Q: The target is a dynein light chain from Strongyloidea.

Target sequence: MSVSVATCRDSDLARFMNNAMASYIHDMGALSKSVLDQIVAYRKPGTWLVHAEIISGRAQGRDWQTTTNGDIFTGRSSYGCFYHDMQTYVLVLRLY

Starting minibinder: NILELEIGGYKFPIPVPKDKEIAKSILYSMKDFLKEYLKEKGKSSKELEKEIDEQFKKAIIEVEN

This is the structural model for those sequences.
Amino acid sequence: MSVSVATCRDSDLARFMNNAMASYIHDMGALSKSVLDQIVAYRKPGTWLVHAEIISGRAQGRDWQTTTNGDIFTGRSSYGCFYHDMQTYVLVLRLY
Amino acid sequence: NILELEIGGYKFPIPVPKDKEIAKSILYSMKDFLKEYLKEKGKSSKELEKEIDEQFKKAIIEVEN
């Protein structure tokens, strides 16, 4: 049984991350894009950054993708949601 | 464990796992992303890249602590 850690008080973001991982756990580009697409489709306020990364095996640190719908140096980022297990790390930040 | 970096006056929270090697992997990938992002937007400067390097170096030291 894998050990996972999630810190997410936003049930919508939690659902979006779970959906994306269920569909794209093998593709960090698709995973991160899926989370961002769901945020936009749900019309959550703000602009966001999603980072997804493989953190185990030979792909550790080499297989990652970050997707954003805003400029990361025009505001003050705040913590959105965070998830990791033995293989995958996903971070969702609200940029502003 | 959330590492707060300050780059160009902007605070950038990076939560990391307790495993030191995994935490460092995330910090390196986030640093690479930030540098490439700034180049793609035409906002890169020697001063900002130096600040990014310094902030991520501090974060690495905190992880190894």

A: The structures and binding effects that follow are a model's predictions, plausible estimates rather than measurements.

Q: What does Pro15Gly do to the binder?

A: Predicted affinity is higher, and this mutant becomes the baseline. In the binder's second strand, Pro15 rests against target Tyr79, Phe82 and Leu91. Glycine gives up those contacts but keeps the backbone hydrogen bond to target Tyr89. Lost contacts don't explain a gain, though a more flexible strand may settle better.

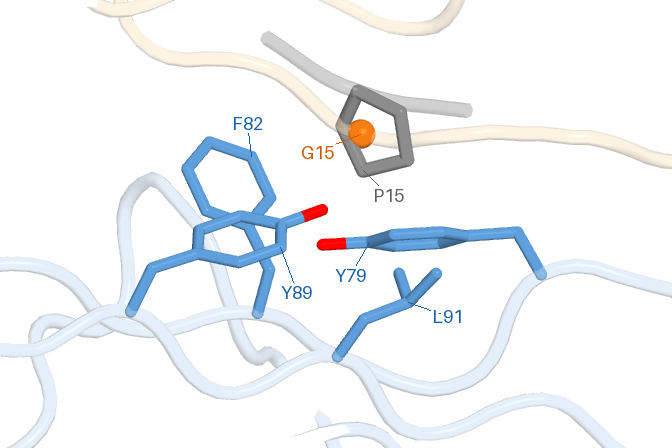
Pro15Gly beside target Tyr79, Phe82, Tyr89 and Leu91, with the old side chain gray, the new orange and target residues blue. Throughout, dashed lines are the polar contacts of just the one model drawn; the text counts only contacts that most of the models share.

Q: What about Leu38Val?

A: It is predicted to be neutral, so leucine stays. Both side chains reach target Phe73 from the binder's first helix, suggesting that a shorter hydrophobic group suffices.

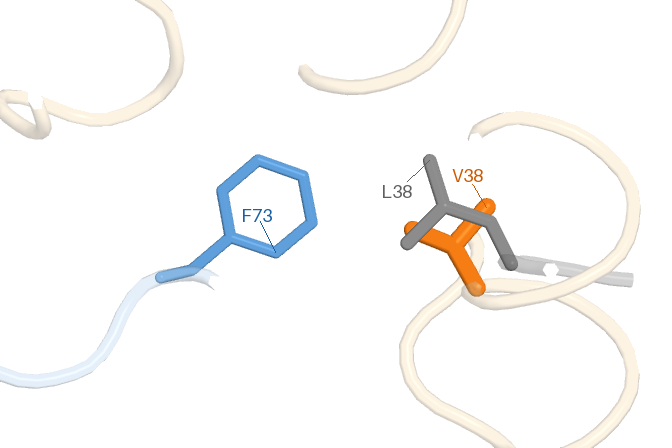
Leu38Val with target Phe73.

Q: And Phe12Trp, in the second strand?

A: This is expected to hurt. Phenylalanine touches target Ile72 and Leu93, and tryptophan adds Leu49 and Phe73. Those extra contacts don't account for the setback; the larger ring may fit this hydrophobic patch awkwardly.

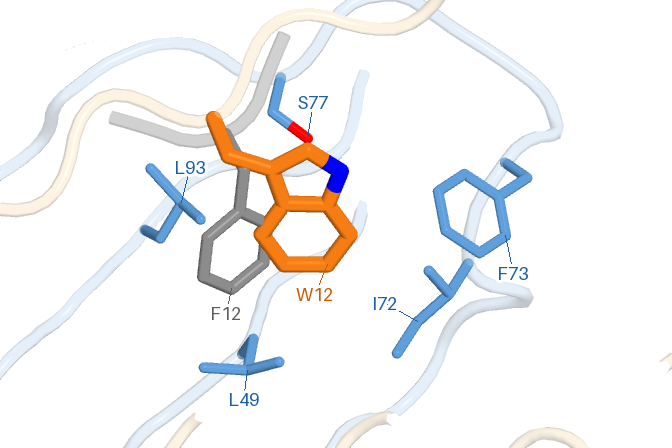
Phe12Trp among target Leu49, Ile72, Phe73, Ser77 and Leu93.

Q: How does Pro13Ser fare?

A: Predicted affinity is about the same, and the baseline stands. Proline lies against target Ser77, Ser78 and Tyr79, whereas serine only grazes Ser78 and Leu93. Binder Tyr10 gains contacts with target Arg76 and Ser77, which may compensate.

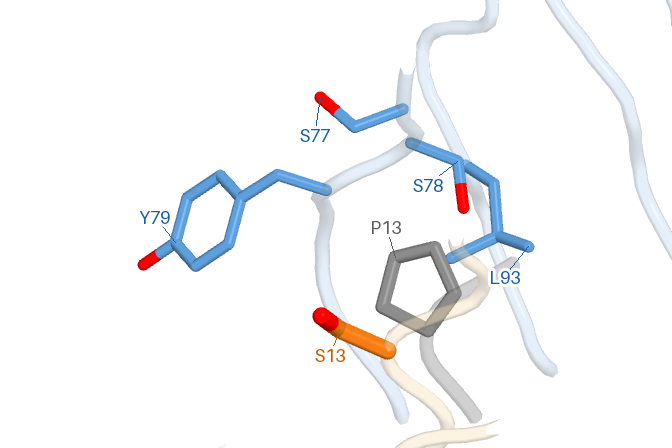
Pro13Ser near target Ser77, Ser78, Tyr79 and Leu93.

Q: What happens with Pro17Ala?

A: It is predicted to diminish binding sharply. Either residue touches target His84 from the loop after the second strand, but with alanine, binder Ile22 and Ile26 both lose target Ile55. Proline's rigidity may hold the following helix in position.

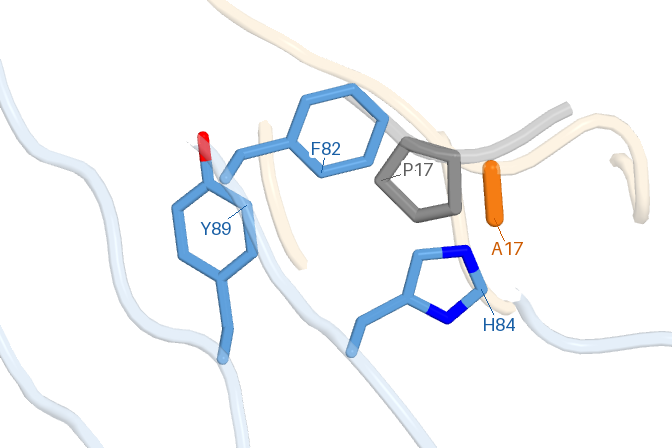
Pro17Ala near target Phe82, His84 and Tyr89.

Q: What about Ile2Glu+Ile7Val, in the first strand?

A: The pair comes out far behind in the prediction. Ile2 leans on target Tyr79, while glutamate merely brushes Thr7 and Phe82. Valine preserves position 7's contact with target Phe73. A charge replacing a hydrophobic group could be costly, but neither substitution is tested alone.

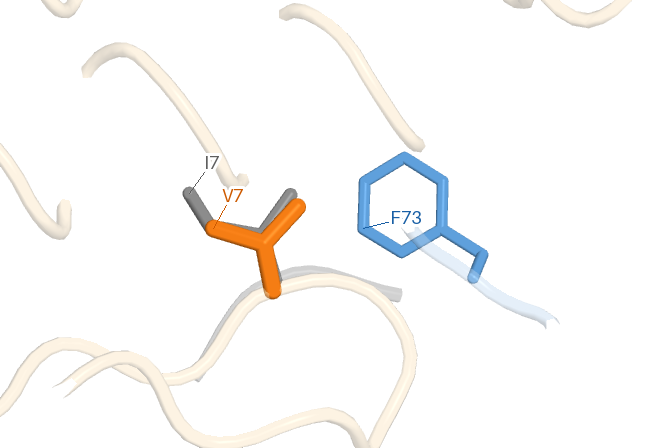
Ile7Val with target Phe73.

Q: And Pro17Ala+Tyr37Phe?

A: Predicted affinity is much lower. In the first helix, phenylalanine lacks the hydroxyl of Tyr37 and loses the hydrogen bond to target Asp71, keeping Ile72 and meeting Trp64 and Thr66. Ala17 still touches target His84, and the Ile55 contacts vanish again. Since Pro17Ala alone is predicted to be very damaging, the effect of Tyr37Phe remains unclear.

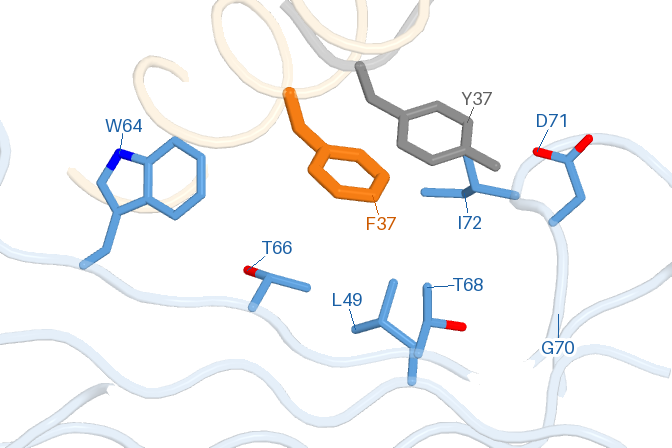
Tyr37Phe near target Trp64, Thr66, Asp71 and Ile72.

Q: What does Ser29Ile do?

A: It is predicted to be deleterious. From the first helix, serine hydrogen-bonds to target Glu53 and touches Trp64. Isoleucine contacts both, plus Gly61, but cannot make that bond. A greasy group probably makes a poor neighbor for the carboxylate.

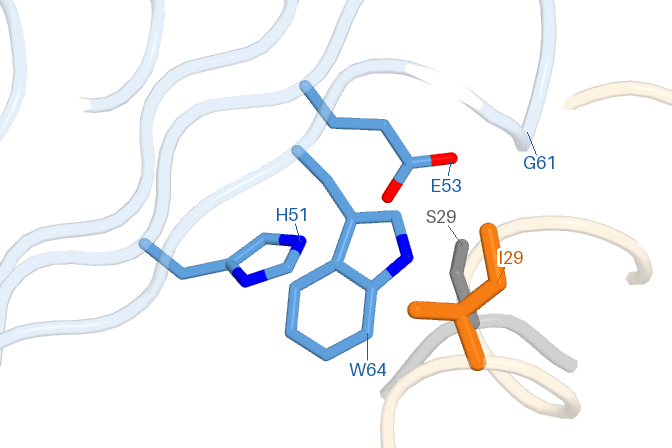
Ser29Ile among target His51, Glu53, Gly61 and Trp64.

Q: And Ser25Arg, one turn away?

A: This mutant comes out behind in the prediction. The baseline's serine only skims target Glu53, Gln60 and Gly61. Arginine hydrogen-bonds to Gln60 and the Ile55 backbone, but binder Ile22 and Ile26 lose their hold on Ile55. The new bonds apparently don't repay that loss of hydrophobic packing.

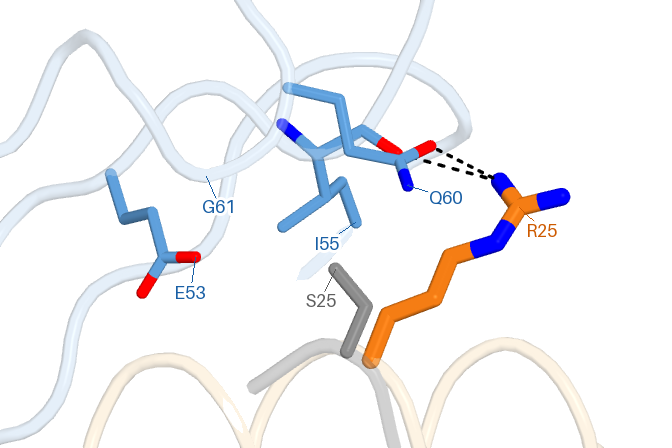
Ser25Arg near target Glu53, Ile55, Gln60 and Gly61.

Q: How about Tyr10Trp?

A: The prediction is essentially unchanged, so tyrosine stays. From the second strand, it lies along target loop residues Phe73, Thr74 and Gly75. Tryptophan covers Ile72 through Thr74 and hydrogen-bonds to Ser77, while binder Lys11 gains backbone bonds to Gly75 and Ser77. Why these additions bring no benefit is unclear.

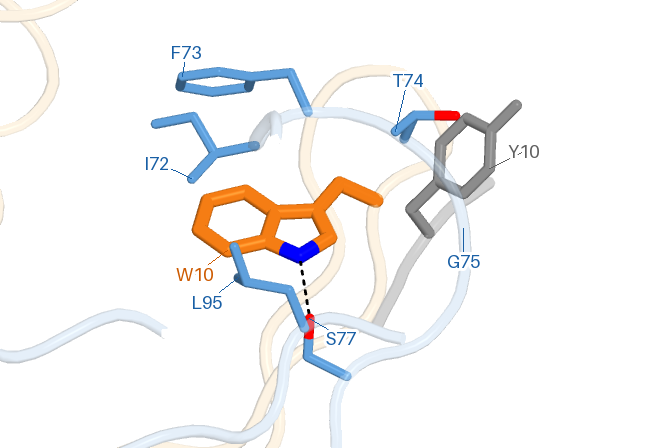
Tyr10Trp beside target Ile72, Phe73, Thr74, Gly75 and Ser77.

Q: What comes of Val16Ser?

A: It is expected to hurt badly, and the model cannot place the binder reliably. Valine hardly reaches target Phe82, so direct contact explains little. It may instead support the binder's own loop in a way that polar serine cannot.

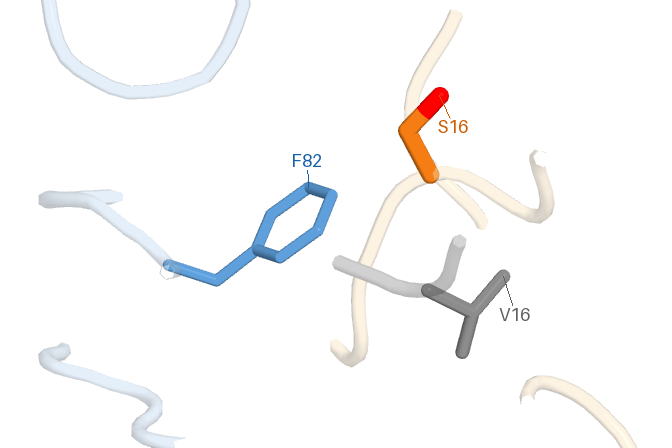
Val16Ser laid onto the baseline's pose, near target Phe82.

Q: And Ile22Met?

A: Its predicted effect is neutral, leaving the baseline as it is. Methionine keeps this helix position's contact with target Ile55 and adds Met86, although binder Lys43 loses its salt bridge to target Asp71. Either hydrophobic side chain seems adequate.

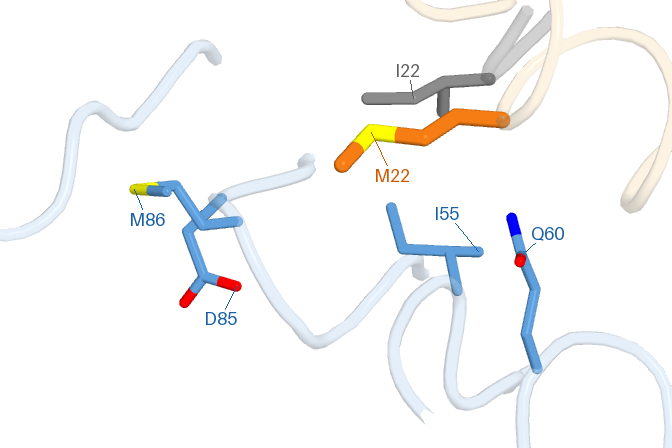
Ile22Met near target Ile55 and Met86.

Q: What about Ile2Val+Tyr10Thr?

A: Together they are predicted to boost binding, and both join Gly15 in the baseline. Valine loses target Tyr79 and just grazes Phe82. Threonine keeps Phe73 and replaces the ring's contacts with hydrogen bonds to the backbone of target Thr74 and Gly75. Binder Lys11 also gains a backbone bond to target Ser78. These polar links may help, but the credit cannot be assigned to either substitution.

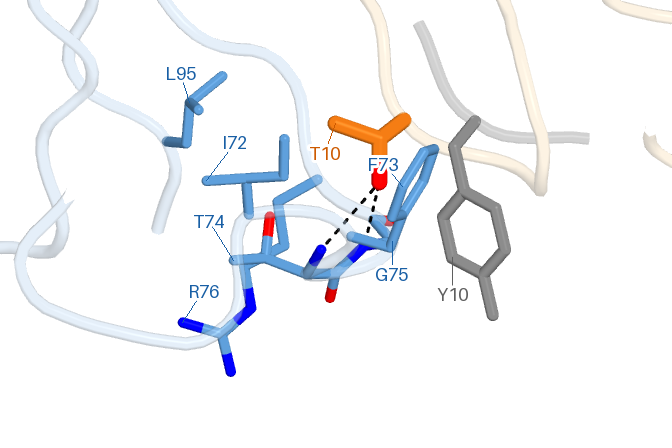
Tyr10Thr beside target Phe73, Thr74 and Gly75.

Q: How does Thr10Ile+Phe33Gln compare?

A: Predicted affinity is far lower, with no dependable bound arrangement. Isoleucine has no hydroxyl to offer the target backbone at Thr74 and Gly75. Glutamine replaces a ring in the first helix that nestles against target Trp64, Thr66 and Ile72. Either loss, or both, could be responsible.

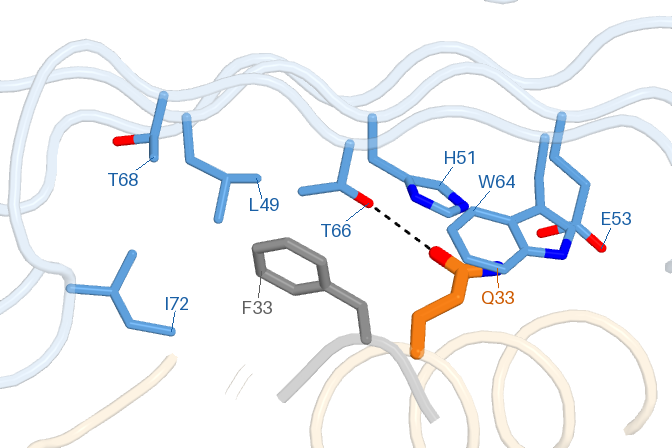
Phe33Gln near target Trp64, Thr66 and Ile72.

Q: And Ile26Glu?

A: It is predicted to be strongly deleterious, and the binder's placement becomes uncertain. Isoleucine sits against target Ile55 and Tyr89. Glutamate would put a charge in that hydrophobic spot, close to the target's acidic Glu53, which plausibly destabilizes the interface.

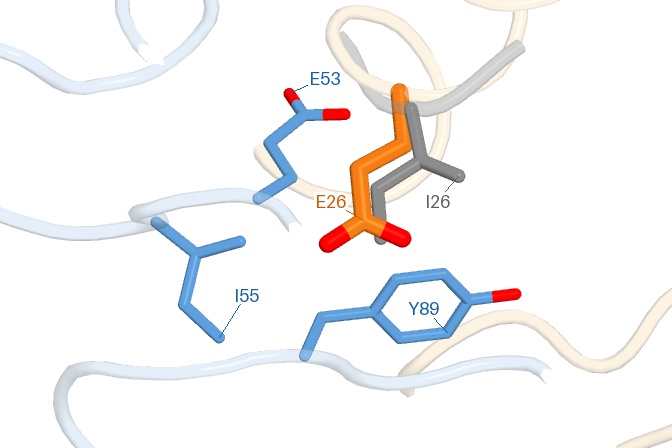
Ile26Glu laid onto the baseline's pose, near target Glu53, Ile55 and Tyr89.

Q: What does Thr10Lys do?

A: It comes out ahead in the prediction and becomes the baseline. Threonine bonds to the target backbone at Thr74 and Gly75; lysine does so at Ile72, Thr74 and Leu95, while stretching along Phe73 through Ser77. Binder Lys11 now pairs backbone to backbone with target Arg76 and Ser78. Tryptophan also added bonds without benefit, so the advantage may lie in a slender chain delivering an amine to backbone carbonyls.

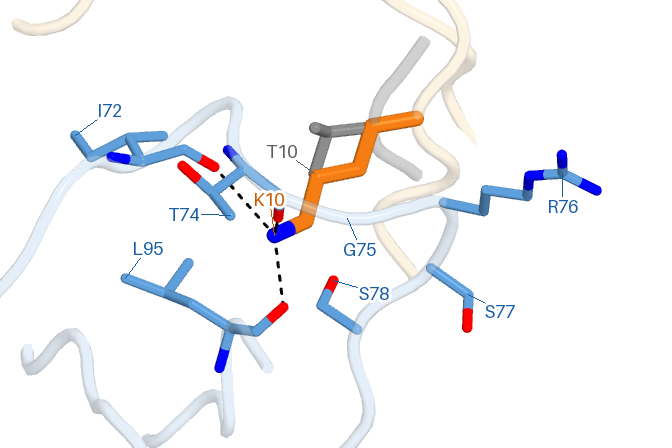
Thr10Lys among target Ile72, Thr74, Gly75, Arg76, Ser77 and Leu95.

Q: Which design is best overall?

A: The one carrying Ile2Val+Tyr10Lys+Pro15Gly. Its predicted affinity is far higher than the starting design's, and its interface is modelled with confidence.

Final sequence: NVLELEIGGKKFPIGVPKDKEIAKSILYSMKDFLKEYLKEKGKSSKELEKEIDEQFKKAIIEVEN

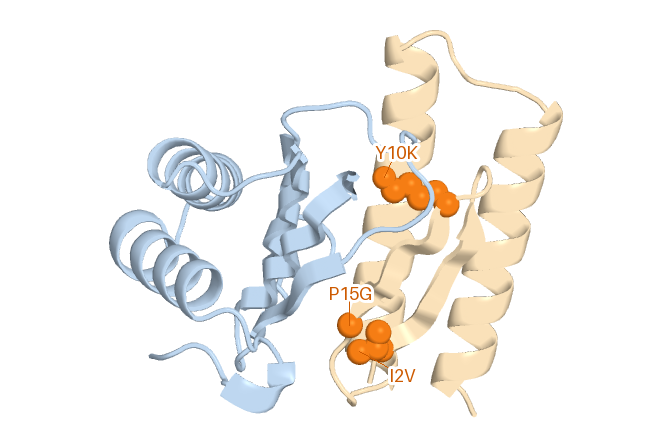
The final complex, with the target pale blue, the binder pale orange and side chains that differ from the start as orange spheres.

Q: So what does this target want from a binder?

A: The predictions favor a strand and a helix working together. On the binder's strand, they prefer lysine at 10 to meet the target's loop backbone, phenylalanine over tryptophan at 12, and glycine over proline at 15. Val16 and Pro17 are worth keeping in the adjoining loop.

On the helix, they favor hydrophobic residues at 22 and 26 against target Ile55, and small, polar serines at 25 and 29 near target Glu53. Binder Phe33 and Tyr37 cover the target surface from Trp64 to Ile72, though neither is changed in isolation. Positions 13, 22 and 38 tolerate the alternatives tried.

The predictions argue against a negative charge at 26, a hydrophobic replacement for Ser29, loosening the loop at 16 and 17, and gaining hydrogen bonds at the expense of packing against target Ile55.